Design review of an antibody Fv against a Rhizobiaceae DUF982 protein

The starting design was an antibody Fv set against a largely helical face of a DUF982 domain-containing protein from Rhizobiaceae. Every structure and binding change described here was computed rather than measured.

Target: MRRGHWERPITYEEDNRGGYRTIWSAEEAAHALLLMWPVDDGDEYWEAQRVCLAVMEGERSAEDARIAFLKAAAEAGVFVRGQ

Starting design: VH: QVQLVQSGAEVKKPGSSVKVSCKASGGSSKKHFIGWVRQAPGQGLEWVGSVLPRLDILNYARKFQGRVTITADKSSNIAYMELTSLRFEDTAVYYCARAKPFMSLSDFPILPSAMDVWGQGTTVTVSS VL: QSALTQPPSASGSPGQSVTISCTGTYNDVESFDSLSWYQQHAGKVPKLMIFEVSKRPSGVPDRFSGSKSGNTASLTVSGLQAEDEADYYCSSVDISEEALVFGGGTKLTVL

Predicted structure:
Amino acid sequence: MRRGHWERPITYEEDNRGGYRTIWSAEEAAHALLLMWPVDDGDEYWEAQRVCLAVMEGERSAEDARIAFLKAAAEAGVFVRGQ
Amino acid sequence: QVQLVQSGAEVKKPGSSVKVSCKASGGSSKKHFIGWVRQAPGQGLEWVGSVLPRLDILNYARKFQGRVTITADKSSNIAYMELTSLRFEDTAVYYCARAKPFMSLSDFPILPSAMDVWGQGTTVTVSS
Amino acid sequence: QSALTQPPSASGSPGQSVTISCTGTYNDVESFDSLSWYQQHAGKVPKLMIFEVSKRPSGVPDRFSGSKSGNTASLTVSGLQAEDEADYYCSSVDISEEALVFGGGTKLTVL
Repeated sequence: MRRGHWERPITYEEDNRGGYRTIWSAEEAAHALLLMWPVDDGDEYWEAQRVCLAVMEGERSAEDARIAFLKAAAEAGVFVRGQ
Repeated sequence: QVQLVQSGAEVKKPGSSVKVSCKASGGSSKKHFIGWVRQAPGQGLEWVGSVLPRLDILNYARKFQGRVTITADKSSNIAYMELTSLRFEDTAVYYCARAKPFMSLSDFPILPSAMDVWGQGTTVTVSS
Repeated sequence: QSALTQPPSASGSPGQSVTISCTGTYNDVESFDSLSWYQQHAGKVPKLMIFEVSKRPSGVPDRFSGSKSGNTASLTVSGLQAEDEADYYCSSVDISEEALVFGGGTKLTVL
């Protein structure tokens, strides 16, 4: 099992596309936050980035990143399906 | 719209240090690296290192490891590159550039890639 | 040695096409997805012409195109014009070295 992999994925609505993306790991969450996110600021946004990096470095649990991503999605108004 | 403005030319003696600044203005670059690239007279481009300030992600070219320190002041949008123990071959134009992030699928480093905005360059001359 | 090898020079006549190659000595396909091309006129700062192999930034004319096959990337300049005379550099992430790498450069001459 990869360090950042989640047992329960997150499915969220992608900005400006009208579709949904499913992510399974802190790595995928970091990618979404860094490259594909509708905002570039916010306390939960930056916390989620830092937690994802810490998970990738082996310093925090994958579940910590999952929770942090959900908080960043709520802050940004990104709809998360079936949580 | 994003502009990078660098500090002025420097003339230094061998064994000394130089610190070059790079100020970003005119838009948001919060998710980008500031990278440093040098070019000796008549030579090609050479990557020195980079920083993603908001996440404190630092990367250094192996050749400069131990002699270079890259820092950033997040509040002022200024990045710095300090090169120590200067040699004659360190004579070059030093550029800062805004670089897109790249994420590996198989490893976990976040790395700088395409450099879409360049500073004007800072000439550093090492002369006795 | 550079991990990216370019020919030192290339040339073409106005209106023709020229292709500049960039060959990696490391066999890392993922690194090459980051492949970029820069143009540098004498005494000027570099300008990004192509990123992610084939994407053009806004303002770069479509006569500049990029492609790759295996560990070789290509920049093609069609409809060659006098102002295309410059040095061209490829660049790629090197994942194993956790570094950004530049090729040695190609001087393009318009005859």

Numbering is sequential along each chain. Binder residues are marked HC (heavy chain) or LC (light chain), and unmarked residues belong to the target.

The heavy chain made the contacts. In CDR-H1, HC Ser28, HC Lys30 and HC Lys31 met the loop carrying Asp40 and Asp41, along with nearby Tyr45 and Trp46. CDR-H2 lay along the helix bearing Trp46, Gln49 and Leu53, and its HC Arg54 formed a salt bridge with Asp41. CDR-H3 covered Glu27, Ala30, His31, Leu34, Leu35 and Met56. This design served as the first lead.

Mutant 1. HC L52G/L55P/I57L changed CDR-H2, where HC Leu52 had grazed Leu34, HC Leu55 had rested on Trp46, Gln49 and Leu53, and HC Ile57 had touched Leu53. Predicted affinity fell sharply, and the mutant could not be placed reliably. Glycine removes a side chain and proline constrains the backbone, so the loop may have lost both surface and shape, though no single mutation could be blamed.

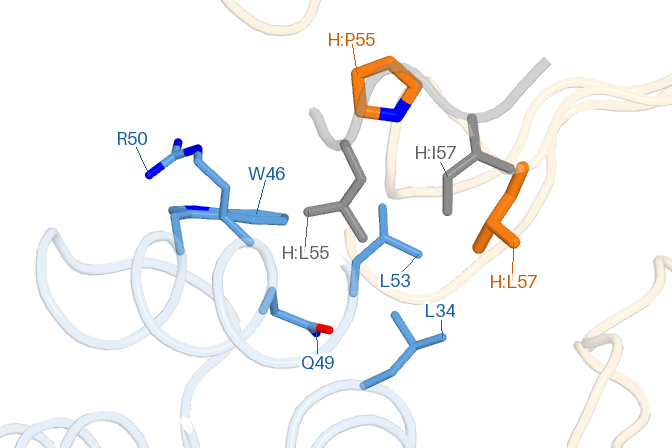
HC L55P and I57L near Trp46, Gln49 and Leu53, with old side chains in gray, new ones in orange and target residues in blue. Here and below, any dashes link polar atoms that lie close in one sampled model; the text goes by what most predictions agree on, which may be fewer bonds.

Mutant 2. HC L52F put an aromatic ring in place of the leucine that only just reached Leu34. With this mutation, affinity was predicted to rise, and the mutant became the current lead. HC Phe52 packed against both Leu34 and Trp46, probably filling hydrophobic space that leucine had left open. Elsewhere, HC Met103 reached Met56 and HC Ser28 lost its hydrogen bond to Asp40.

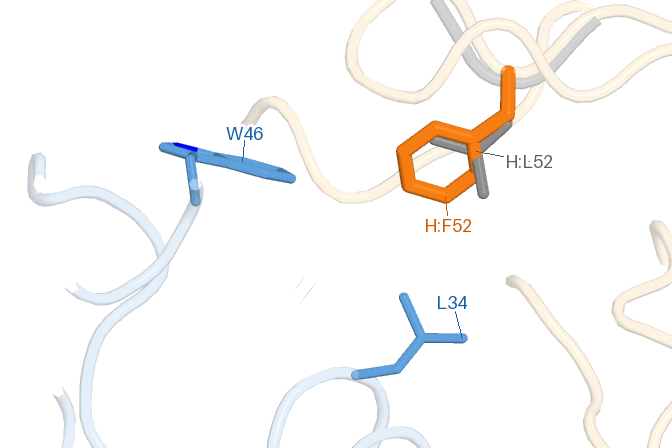
HC L52F beside Leu34 and Trp46.

Mutant 3. HC L55R replaced a leucine lying against Trp46 and Leu53 in the current lead. Binding was expected to decrease greatly, and no dependable pose emerged. A long, charged side chain probably suited this hydrophobic patch poorly, especially with the like charge of Arg50 nearby.

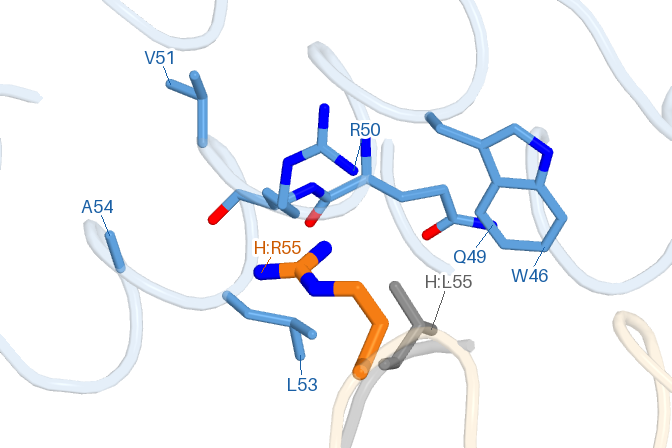
HC L55R laid onto the earlier design's pose, near Trp46, Gln49, Arg50 and Leu53.

Mutant 4. HC R54G removed a side chain that leaned on Trp46. The model suggested that this likely diminished binding. HC Gly54 kept only marginal contact with Trp46. HC Lys31 exchanged its hydrogen bond to Tyr45 for one to the Trp37 backbone, while HC Ser28 regained Asp40 and HC Phe108 regained Met56. These gains apparently did not offset the thinner cover on the tryptophan or the added flexibility of glycine.

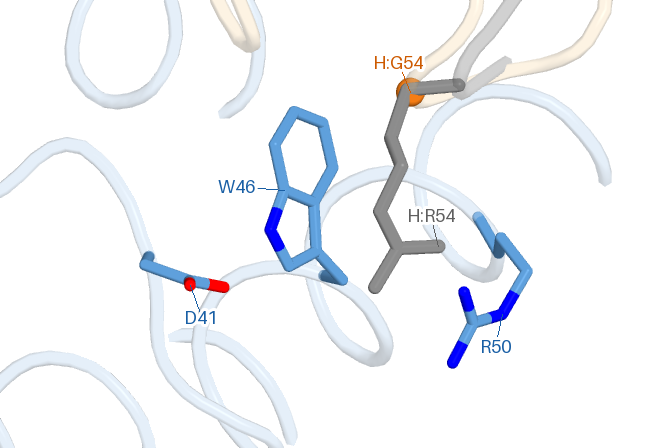
HC R54G with Asp41, Trp46 and Arg50.

Mutant 5. HC P101L altered the CDR-H3 proline that sat on Leu34 and Leu35. Predicted affinity dropped steeply. The leucine touched only Leu34, HC Phe52 lost that same residue, and HC Lys31 lost its hydrogen bonds to the Leu33 and Val39 backbones. New contacts from HC Ser29 to Asp40 and HC Ile110 to Leu53 did not compensate. The compact, rigid proline probably helped the neighboring loops seat together.

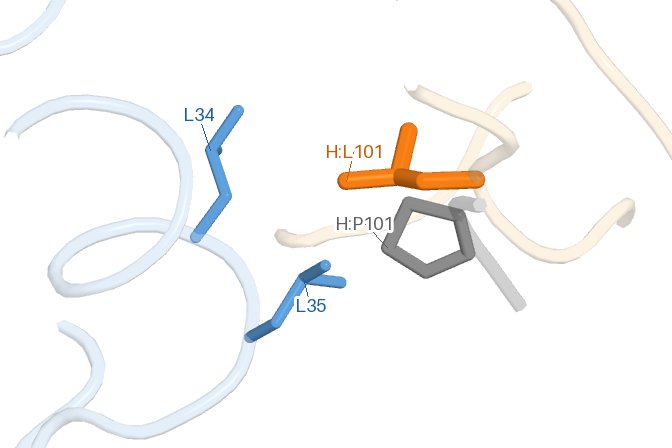
HC P101L beside Leu34 and Leu35.

Mutant 6. HC L55V shortened the side chain resting on Trp46 and Leu53. A binder carrying it was predicted to lose much of its affinity, and its position on the target was uncertain. Valine is hydrophobic too, but it branches next to the backbone and has less reach. Together with the arginine result, this suggested that the site needed leucine's shape as well as its nonpolar character.

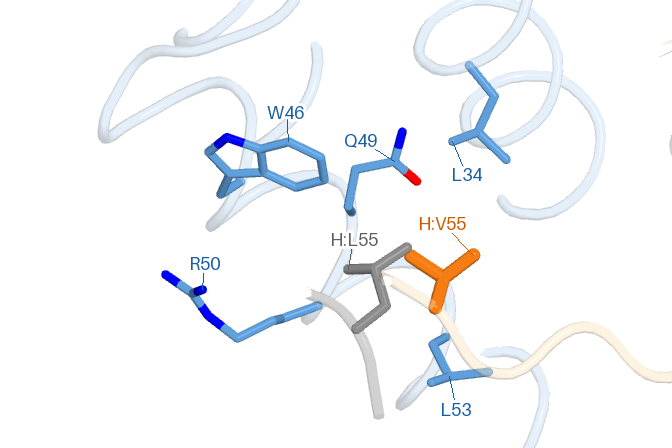
HC L55V near Leu34, Trp46, Gln49, Arg50 and Leu53.

Mutant 7. HC R54E reversed the charge of the CDR-H2 arginine that lay against Trp46. Binding was expected to increase, and this mutant became the current lead, with HC L52F retained. Glutamate kept the Trp46 contact that glycine had largely lost, although HC Lys31 gave up its hydrogen bond to the Val39 backbone. No contact was gained, but a negative charge plausibly suited nearby Arg50 better than a positive one.

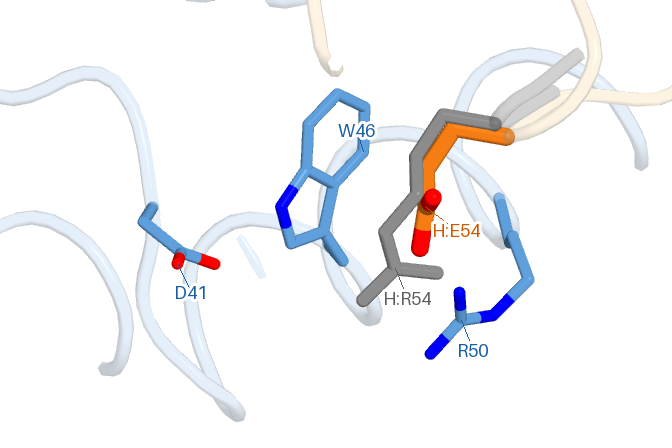
HC R54E with Asp41, Trp46 and Arg50.

Mutant 8. HC F108N swapped the CDR-H3 ring touching Arg2 and Glu27 for a small amide. According to the model, this likely weakened binding. HC Asn108 met Glu27 and Met56 but not Arg2. HC Met103 also reached Glu27, and HC Lys31 traded a backbone hydrogen bond at Leu34 for one at Val39. The broad surface of the ring may have mattered, though the contacts alone did not explain the decline.

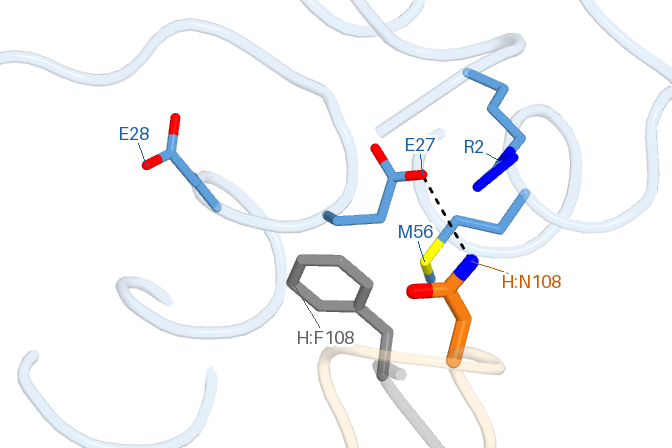
HC F108N with Arg2, Glu27, Glu28 and Met56.

Mutant 9. HC P101D introduced an acid at the proline packed against Leu34. Predicted affinity went down heavily, and the model settled on no trustworthy pose. Burying a carboxylate against leucine is costly. Since a hydrophobic replacement had also fared badly, losing proline's shape and backbone restraint was probably part of the cause.

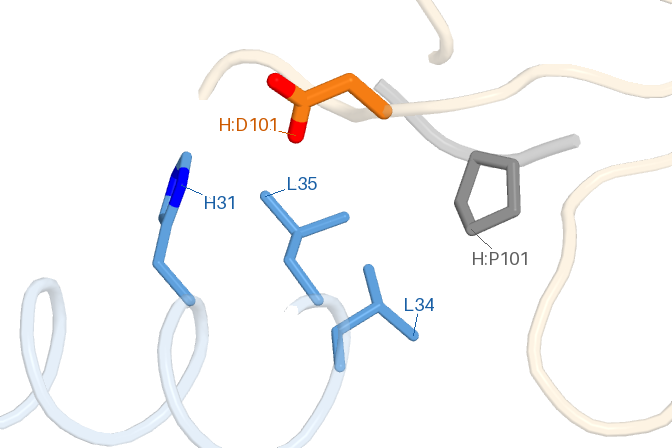
HC P101D near His31, Leu34 and Leu35.

Mutant 10. HC S28T/K31R/F108Y made three conservative changes. HC Ser28 had no stable contact, and HC Phe108 touched Arg2 and Glu27. HC Lys31 lay against Leu34, Asp40, Tyr45 and Trp46, hydrogen-bonding to Tyr45 and the Leu34 backbone. With these mutations, affinity was predicted to rise, and all three passed into the current lead. HC Arg31 kept those hydrogen bonds and added one to the Leu33 backbone, plausibly because guanidinium can donate to several carbonyls at once. HC Thr28 stayed free, and HC Tyr108 touched only Glu27. HC Ser29 bonded to Asp40 and HC Met103 reached Glu27, while HC Lys30 left Asp41. The gain could not be assigned to any one mutation.

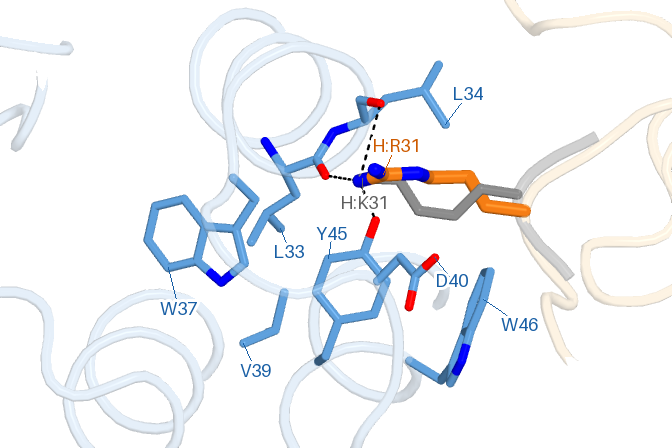
HC K31R among Leu33, Leu34, Asp40, Tyr45 and Trp46.

Mutant 11. HC S29R/L55I/Y108W changed the serine hydrogen-bonded to Asp40, the leucine on Trp46, Gln49 and Leu53, and the tyrosine on Glu27. Binding was expected to decrease substantially. HC Arg29 merely brushed Asp40 despite its opposite charge, HC Ile55 lost Gln49, and HC Trp108 lay on Met56 instead of Glu27. HC Lys30 gained Asp41, and HC Arg31 bonded to the Trp37 backbone. Isoleucine branches as valine does and may have shared its poor fit, but its effect was not isolated.

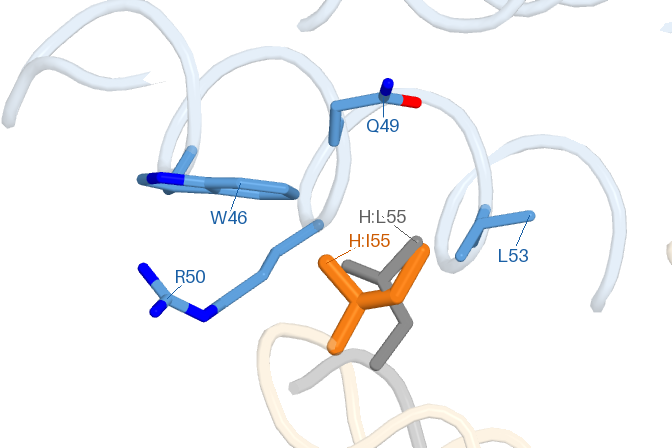
HC L55I with Trp46, Gln49, Arg50 and Leu53.

Mutant 12. HC E54A/P101Y/L105A replaced three contact residues. In the current lead, HC Glu54 lay on Trp46 and formed a salt bridge with Arg50, HC Pro101 touched Leu34, and HC Leu105 touched His31. The model pointed to much weaker binding and gave no reliable pose. The alanines could not supply the same packing or the charge pair, and tyrosine probably crowded the proline's site. Any of these could have contributed.

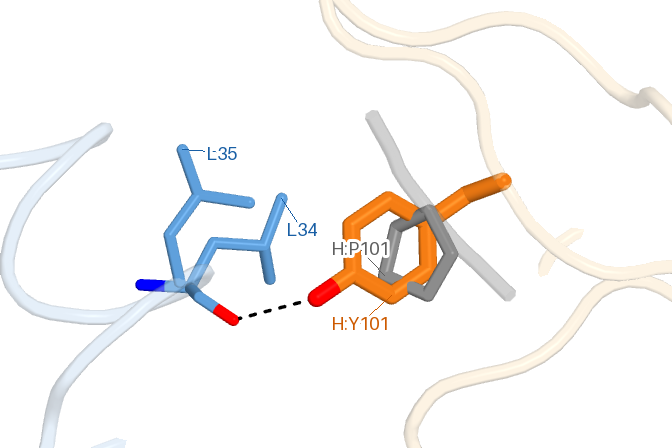
HC P101Y beside Leu34 and Leu35.

Mutant 13. HC D107N neutralized a CDR-H3 aspartate that had no lasting contact with the target. Predicted affinity stayed about the same, and the mutation was not carried forward. The asparagine made no stable contact either, suggesting that this charge mattered little.

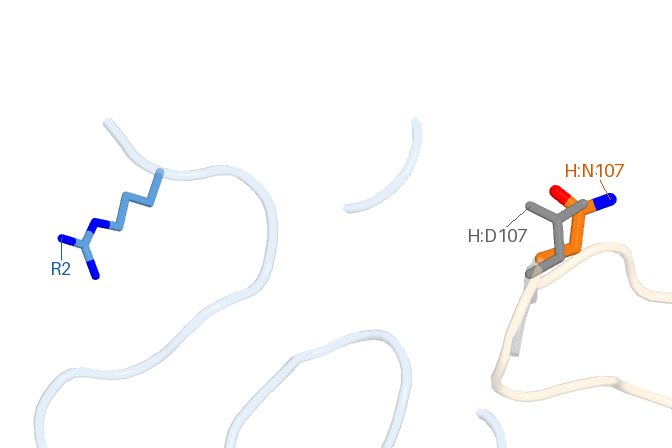
HC D107N with Arg2.

Mutant 14. HC Y108P replaced the tyrosine resting on Glu27. With proline there, affinity was predicted to fall markedly. HC Pro108 held no contact, HC Met103 lost Glu27 and picked up Leu34, and HC Leu105 lost His31. In CDR-H1, HC Lys30 gained Asp41 and HC Arg31 bonded to the Trp37 backbone. Proline probably reshaped CDR-H3 as well as removing the aromatic surface.

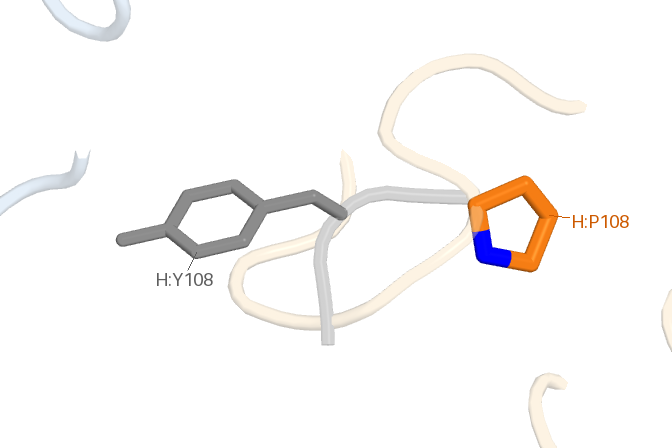
HC Y108P, with the old binder laid onto the new pose and no target residue close enough to draw.

Mutant 15. HC K30R/F52D/L105M changed the lysine against Trp46, the phenylalanine spanning Leu34 and Trp46, and the leucine on His31. Binding was expected to decrease greatly, and the mutant could not be positioned with confidence. Aspartate in the hydrophobic space filled by HC Phe52 was the most plausible cause, although the two milder mutations were never tested separately.

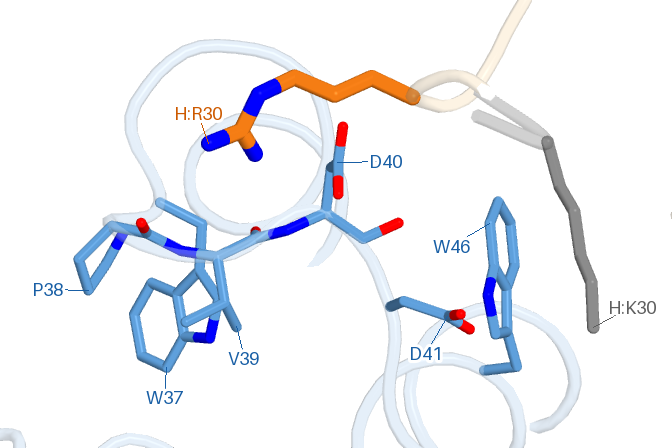
HC K30R laid onto the earlier design's pose, near Trp37, Asp40, Asp41 and Trp46.

Mutant 16. HC D107N/P109L with LC D33E changed two CDR-H3 residues and one in CDR-L1, none in steady contact with the target. The model indicated that these likely had little effect on binding, and the current lead stood. The new side chains also stayed clear of the target. HC Tyr108 gained a hydrogen bond to Arg2 while HC Met103 lost Glu27, changes that may have offset each other.

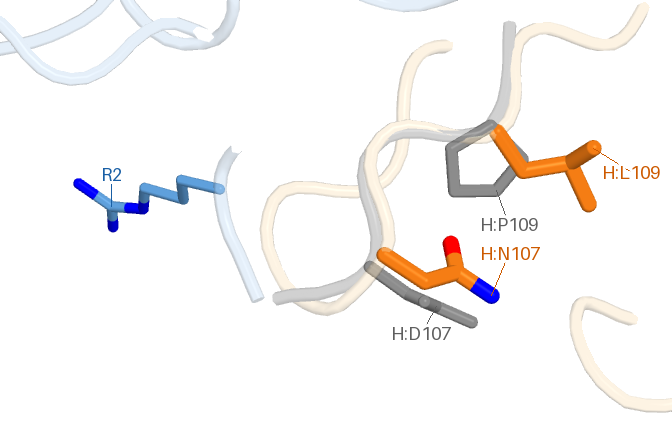
HC D107N and P109L with Arg2.

The best design overall was mutant 10, carrying HC S28T/K31R/L52F/R54E/F108Y. It was predicted to bind far better than the starting design, and its interface was modelled with confidence.

Final design: VH: QVQLVQSGAEVKKPGSSVKVSCKASGGTSKRHFIGWVRQAPGQGLEWVGSVFPELDILNYARKFQGRVTITADKSSNIAYMELTSLRFEDTAVYYCARAKPFMSLSDYPILPSAMDVWGQGTTVTVSS VL: QSALTQPPSASGSPGQSVTISCTGTYNDVESFDSLSWYQQHAGKVPKLMIFEVSKRPSGVPDRFSGSKSGNTASLTVSGLQAEDEADYYCSSVDISEEALVFGGGTKLTVL

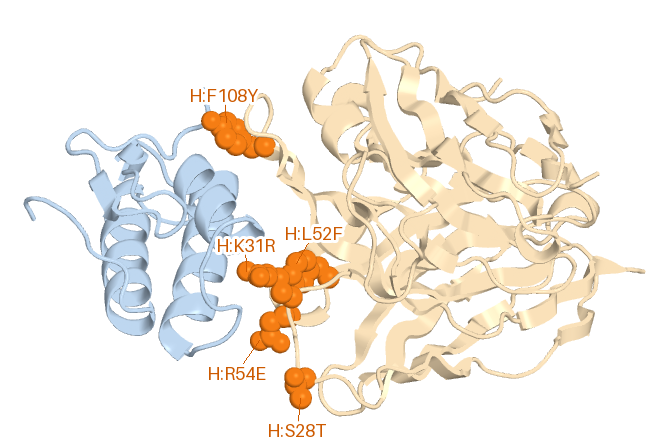
The whole final complex, with the target in pale blue, the binder in pale orange and side chains that differ from the start as orange spheres.

The predictions favored close hydrophobic cover of Leu34, Trp46 and Leu53. That meant phenylalanine at HC 52 to span Leu34 and Trp46, leucine at HC 55 along the helix, and proline at HC 101 against Leu34. HC Ile57 on Leu53 and HC Ile110 on Leu34 completed the patch, though neither was tested alone.

Around this core, they favored glutamate at HC 54, long enough to lie on Trp46 and pair with Arg50. The best design also had arginine at HC 31 bonding to Tyr45 and the Leu33 and Leu34 backbones, and serine at HC 29 bonding to Asp40, although their separate value was not established. On the CDR-H3 side, phenylalanine or tyrosine suited HC 108 beside Glu27, with HC Met103 and HC Leu105 covering His31.

The predictions argued against charge within the hydrophobic patch, valine and possibly isoleucine at HC 55, replacing HC Pro101, glycine at HC 54, and asparagine or proline at HC 108. The mutations tried at HC 107, HC 109 and LC 33, outside the steady contacts, were tolerated but brought no predicted gain.